# Mutating a nanobody against a ribbon-helix-helix protein

The target is a ribbon-helix-helix domain-containing protein from an unclassified Hyphomicrobium, possibly just one domain of it: MLQQRSWREGVPSDGKRPTKRSVIIGKRRTSVIIEDVFWDGLKEMARRRRRTMNRVLLEIATTADEGQSLSSAIRVAVFLHFYDIARGHI

The starting binder is a 120-residue nanobody: QVQLQESGGGLVQPGGSLRLSCAASGLTGSVILWSWYRQAPGKERELVATTAASNGRTQYADSVKGRFTISRDNAKNTVSLQMNSLKPEDTAVYYCNLDTKSGGRYYDYWGQGTQVTVSS

The site centres on a helical stretch of the target that includes R55, L58, E59, T62 and T63. Arginines R49, R50 and R51 precede it, A64 and D65 follow in a loop, and another loop contributes G26 and K27. The nanobody meets this surface with its three variable loops (CDR1, CDR2 and CDR3) and part of its framework. Its residues are numbered sequentially, with no antibody numbering scheme.

Every structure here, and every verdict on binding, comes from computation and has not been measured. Each candidate is built from the best design so far and compared with it.

## 1. I32H and Y106Q

Changing I32 in CDR1 to histidine and Y106 in CDR3 to glutamine is expected to hurt badly. The isoleucine rests against target E59, while the tyrosine lies along target R49 and hydrogen-bonds to it. Both replacements are more polar, and the candidate has no reliable modelled position on the target. Either mutation could be responsible, and neither is kept.

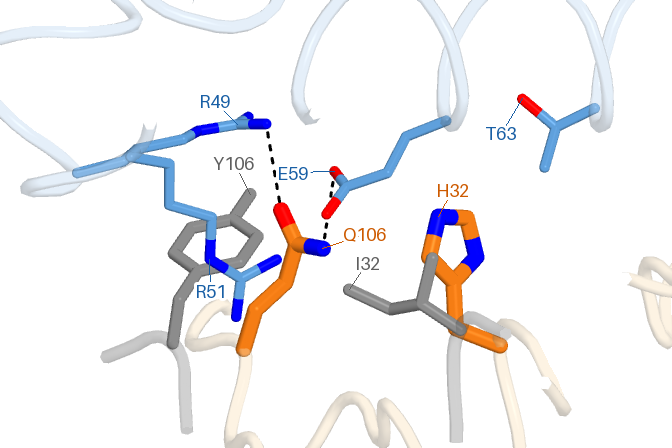
I32H and Y106Q near target R49, R51, E59 and T63, with old side chains in gray, new ones in orange and target residues in blue. These views use one predicted model apiece and draw its polar contacts as dashes; the description keeps to bonds found in a majority of the models.

## 2. R57Q

With glutamine at position 57 of CDR2, the nanobody is expected to be a weaker binder. The original arginine hydrogen-bonds to the backbone of target A64 and leans against D65 and E66. Glutamine preserves the hydrogen bond but gives up the contact with those acidic residues. A long, positively charged side chain probably suits this negative patch better, so arginine stays.

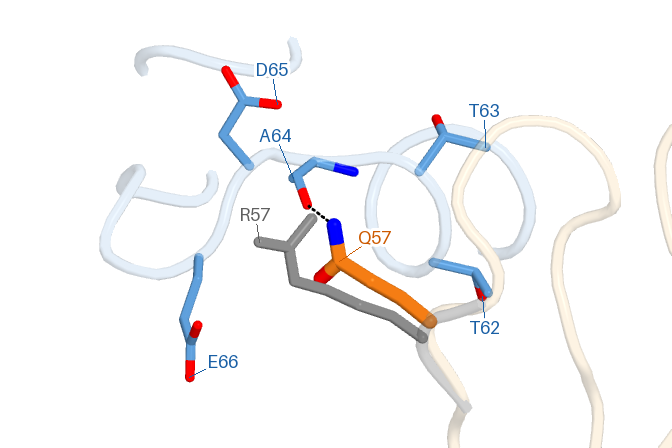
R57Q beside the target stretch from T62 to E66.

## 3. T50R

T50R, also in CDR2, is far inferior by the score. Threonine sits against target T62, and with arginine in its place the model cannot settle on a binding arrangement. A long, charged side chain may simply not fit where a compact one meets the target's helix.

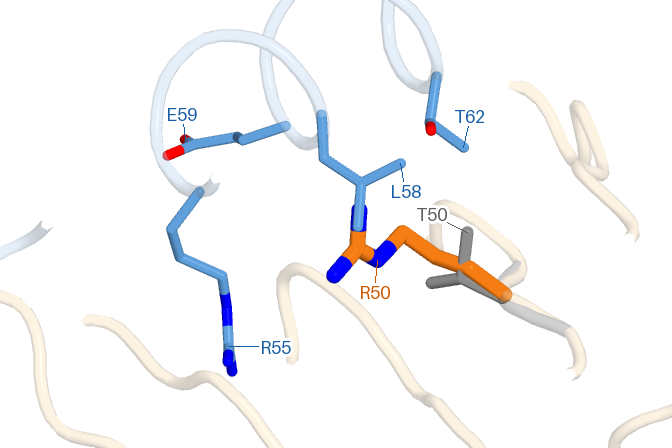
T50R overlaid on the earlier design's pose, with target R55, L58, E59 and T62.

## 4. Y106E

Putting glutamate at CDR3 position 106 is expected to hurt a great deal. An acid might look like a natural partner for target R49, yet no trustworthy complex emerges. Tyrosine offers a flat ring for the arginine to lie against, and negative charge seems to be no substitute for that surface.

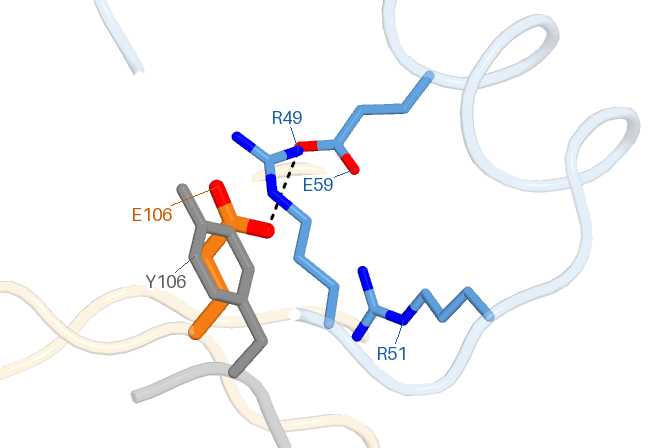
Y106E near target R49, R51 and E59.

## 5. N55I and N97K

This candidate pairs N55I in CDR2 with N97K in CDR3 and is expected to be a much weaker binder. Nanobody N55 hydrogen-bonds to the backbone of target T63 and A64, which isoleucine's side chain cannot do. N97 hydrogen-bonds to target R55, where lysine would bring like charges together. Both are plausible reasons why the docking becomes uncertain, but their effects cannot be separated.

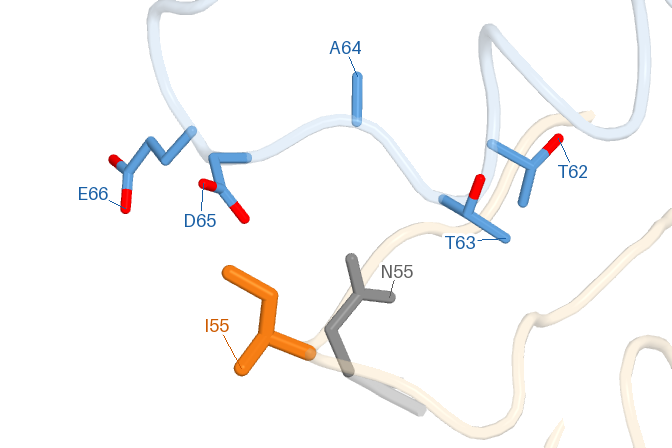
N55I placed on the earlier design's pose, alongside target residues T62 to E66.

## 6. D99W and Y106A

Together, the CDR3 mutations D99W and Y106A score far below the best design so far. Aspartate 99 forms salt bridges with target R51 and R55, whereas tryptophan is bulky and uncharged. Alanine removes the ring that meets target R49. With both arginine-facing side chains altered, the model finds no convincing fit, and the blame could lie with either.

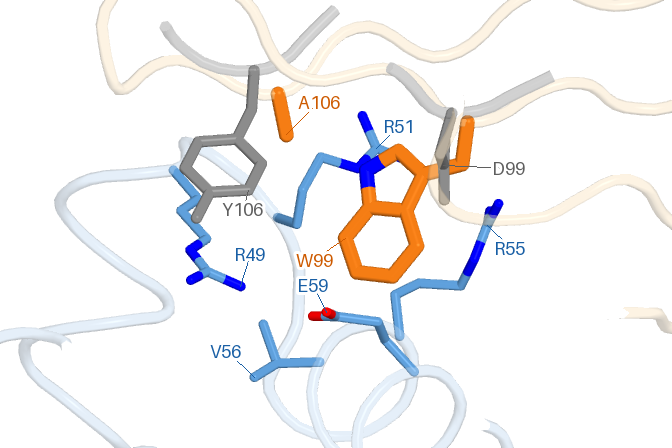
D99W and Y106A with target R49, R51, R55, V56 and E59.

## 7. I32F

On its own, I32F in CDR1 is expected to hurt severely. Phenylalanine is hydrophobic like isoleucine, but the contact with target E59 gives way to a complex that cannot be modelled with confidence. Shape may matter here, with a rigid ring fitting less well than a smaller, branched side chain.

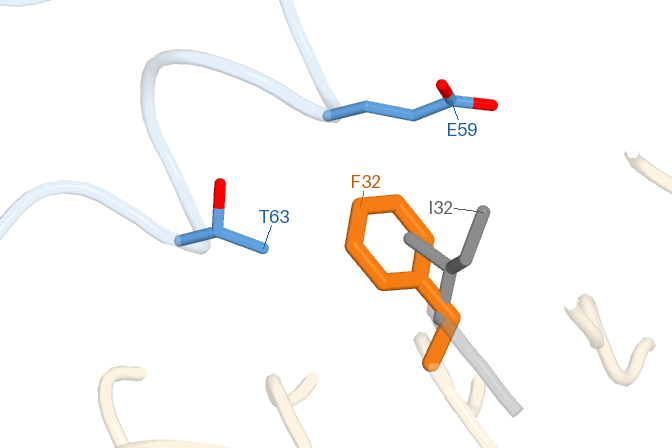
I32F next to target E59 and T63.

## 8. K101G

K101G in CDR3 yields what is expected to be a far weaker binder. The lysine has no persistent contact with the target, so contacts do not explain why the glycine version lacks a dependable pose. One possibility is that glycine loosens the loop that presents D99 and Y106.

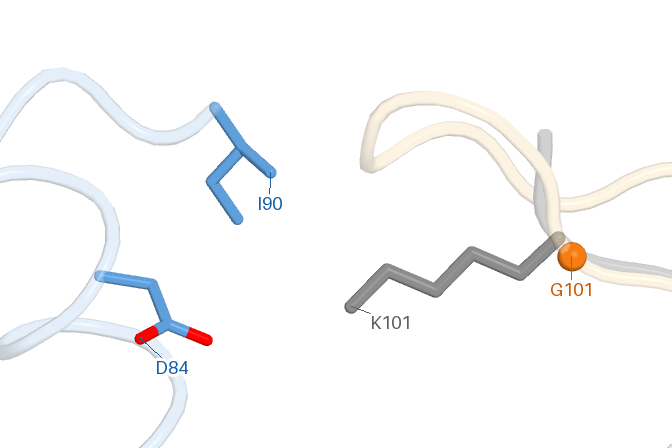
K101G shown with target D84 and I90.

## 9. Y106K and D108P

The CDR3 combination of Y106K and D108P is markedly inferior by the score. Lysine puts a positive charge where tyrosine meets target R49. Proline removes the aspartate's salt bridge to target R55 and also restricts the loop's backbone. The binding arrangement is left unresolved, and either change could account for that.

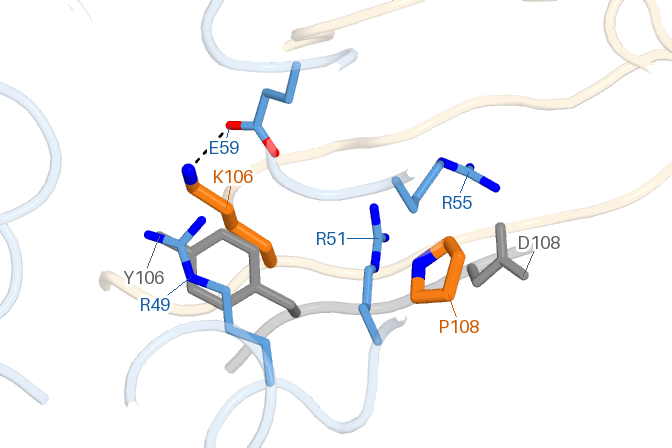
Y106K and D108P near target R49, R51, R55 and E59.

## 10. Y106L

Leucine at position 106 is expected to hurt substantially. It keeps the side chain hydrophobic, yet the contact with target R49 is replaced by no credible pose at all. Since glutamate and leucine each fare poorly as single mutations, the likely requirement is something particular to tyrosine, such as its broad aromatic face.

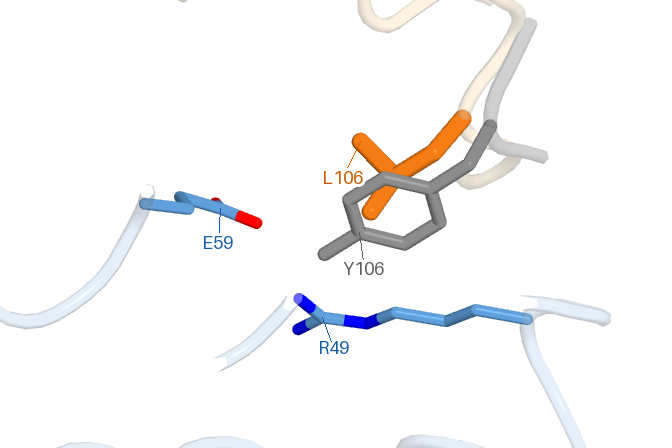
Y106L superimposed on the earlier design's pose, with target R49 and E59.

## 11. T50P

T50P in CDR2 is expected to help. Where threonine touches only target T62, proline nestles against both L58 and T62. Its compact, nonpolar ring seems to suit a spot on the helix that did not accommodate arginine.

The rest of the interface shifts too. Nanobody N55 gains close contact with target T63, while L33 leaves target E59, E46 loses its salt bridge to target K27, and Y106 loses its hydrogen bond to target R49. Despite those losses, this becomes the best design so far, and P50 is carried forward.

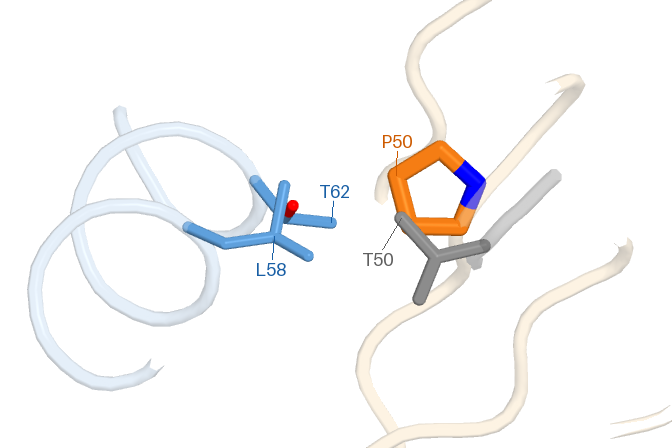
T50P beside target L58 and T62.

## 12. L33Y and Y106I

Adding L33Y in CDR1 and Y106I in CDR3 gives a candidate expected to bind much more weakly. At this stage L33 lies against target L58 and T62, and Y106 against target R49 and R51. Tyrosine may crowd the first patch, while isoleucine takes the aromatic ring from the second. No reliable complex is available to distinguish these explanations.

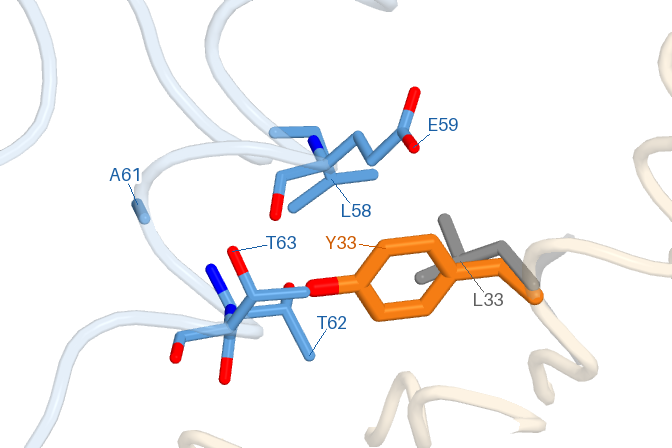
L33Y set onto the earlier design's pose, near target L58, E59, A61, T62 and T63.

## 13. R57K and T58S

The neighbouring CDR2 mutations R57K and T58S make a design that is superior by the score. Lysine stays against target D65 but drops arginine's contact with E66 and its hydrogen bond to the A64 backbone. Threonine 58 only grazes target T62, and serine makes no lasting contact.

The gains appear elsewhere. Nanobody Q59 now hydrogen-bonds to the backbone of target T62, and framework residues R45 and W110 close in on target K27. Keeping a positive charge, which glutamine lacked, may preserve the match to the acidic loop while the nanobody settles differently. Neither mutation can take the credit alone, and both join P50 in the best design so far.

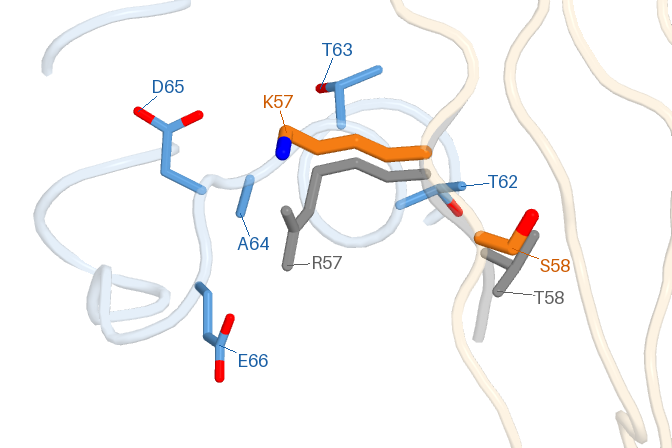
R57K and T58S along target residues T62 to E66.

## 14. A52V and K57Y

A52V with K57Y, both in CDR2, is expected to hurt heavily. Alanine 52 just brushes target T62 and T63, and valine adds bulk there. Tyrosine removes the positive charge beside target D65. Crowding, lost charge or both could explain why the model can no longer place the nanobody with confidence.

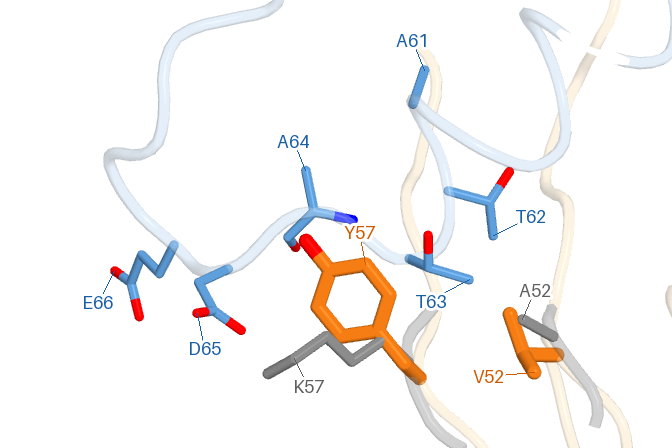
K57Y and A52V overlaid on the earlier design's pose, with target residues A61 to E66.

## 15. D99E and T100S

D99E and T100S in CDR3 leave the score essentially unchanged. Glutamate keeps the salt bridge to target R51 and still touches R55, though without bridging to it. Nanobody D108, unpaired in the best design so far, picks up that salt bridge, and L33 and A52 gain contact with target E59 and T62 respectively. Neither residue at position 100 engages the target steadily. The longer acid appears tolerable, but the pair is not carried forward.

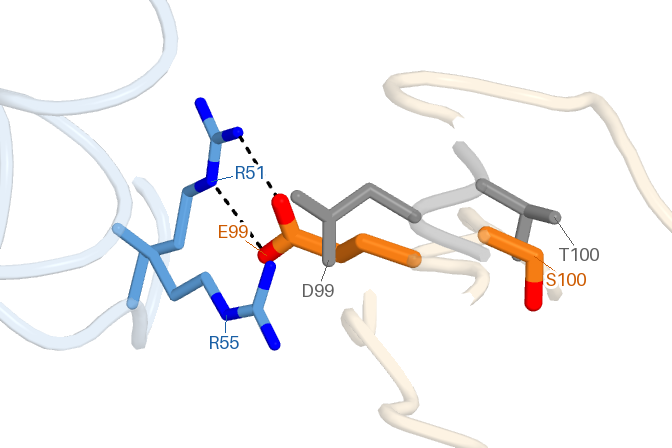
D99E and T100S near target R51 and R55.

## 16. D99S

With serine at CDR3 position 99, the design is expected to be a far weaker binder. Serine still reaches target R51 and R55, but through hydrogen bonds instead of salt bridges. Nanobody D108 pairs with both arginines and A52 moves against target T62, while R45 and W110 lose touch with target K27. Set beside the glutamate result, this suggests that position 99 needs its own negative charge, even when another acid steps in.

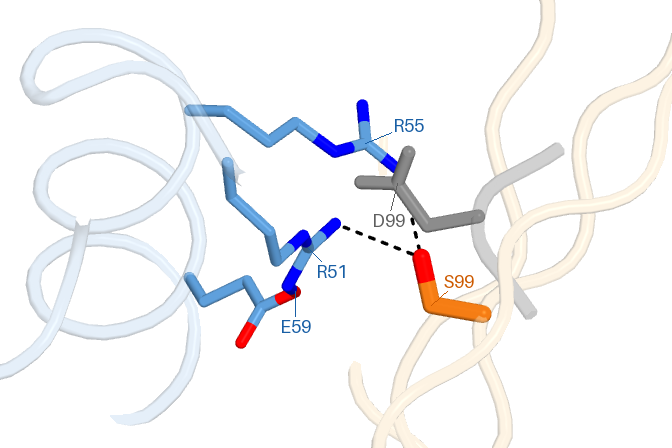
D99S with target R51, R55 and E59.

## 17. L33S and T51Y

L33S in CDR1 plus T51Y in CDR2 is inferior by a wide margin in score. Serine strips away the hydrophobic side chain that covers target L58 and T62. Tyrosine puts a large ring where threonine has only glancing contact with target T62. The predicted docking is unreliable, and neither mutation can be singled out.

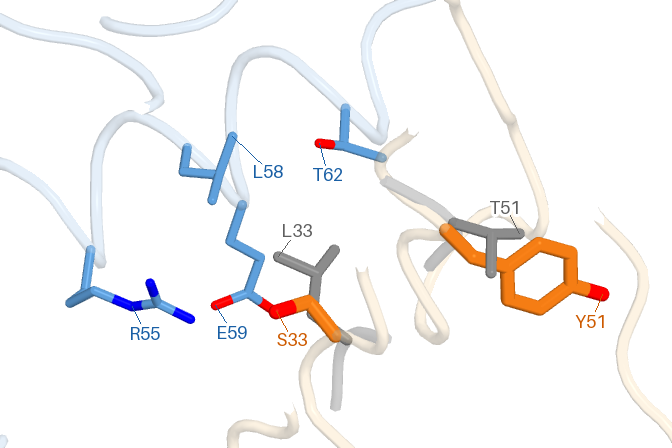
L33S and T51Y laid over the earlier design's pose, with target R55, L58, E59 and T62.

## The final design and what the target wants

The best design overall is candidate 13, carrying T50P, R57K and T58S: QVQLQESGGGLVQPGGSLRLSCAASGLTGSVILWSWYRQAPGKERELVAPTAASNGKSQYADSVKGRFTISRDNAKNTVSLQMNSLKPEDTAVYYCNLDTKSGGRYYDYWGQGTQVTVSS

It is expected to be a much stronger binder than the starting nanobody, although confidence in its modelled interface is only moderate.

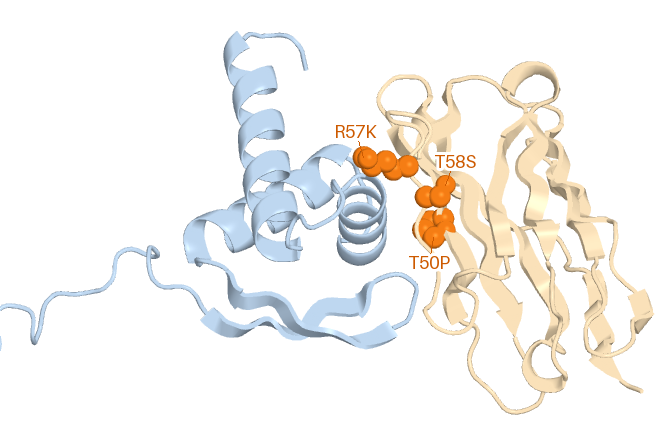
The whole final complex, with the target in pale blue, the nanobody in pale orange and side chains that differ from the start as orange spheres.

Against the target's helix, the predictions favor compact, nonpolar side chains: nanobody P50 and L33 on target L58 and T62, and I32 beside target E59. Arginine at 50 and phenylalanine at 32 are the clearest things to avoid here.

At the target's arginines, they favor an acid at nanobody position 99 facing R51 and R55, with N97 also hydrogen-bonding to R55. They favor tyrosine at 106 against target R49 and R51, as every candidate that replaces it fares far worse.

Toward the acidic loop, they favor a positive side chain at 57 near target D65, with lysine tested only alongside S58. Nanobody N55 and Q59 supply hydrogen bonds to the target backbone at T63 and T62, while framework residues Y37, R45, L47 and W110 cover target G26 and K27.

Beyond adding bulk against the helix, the predictions argue against neutralizing positions 57 or 99, removing the ring at 106, or putting glycine at 101, even though K101 has no steady contact with the target.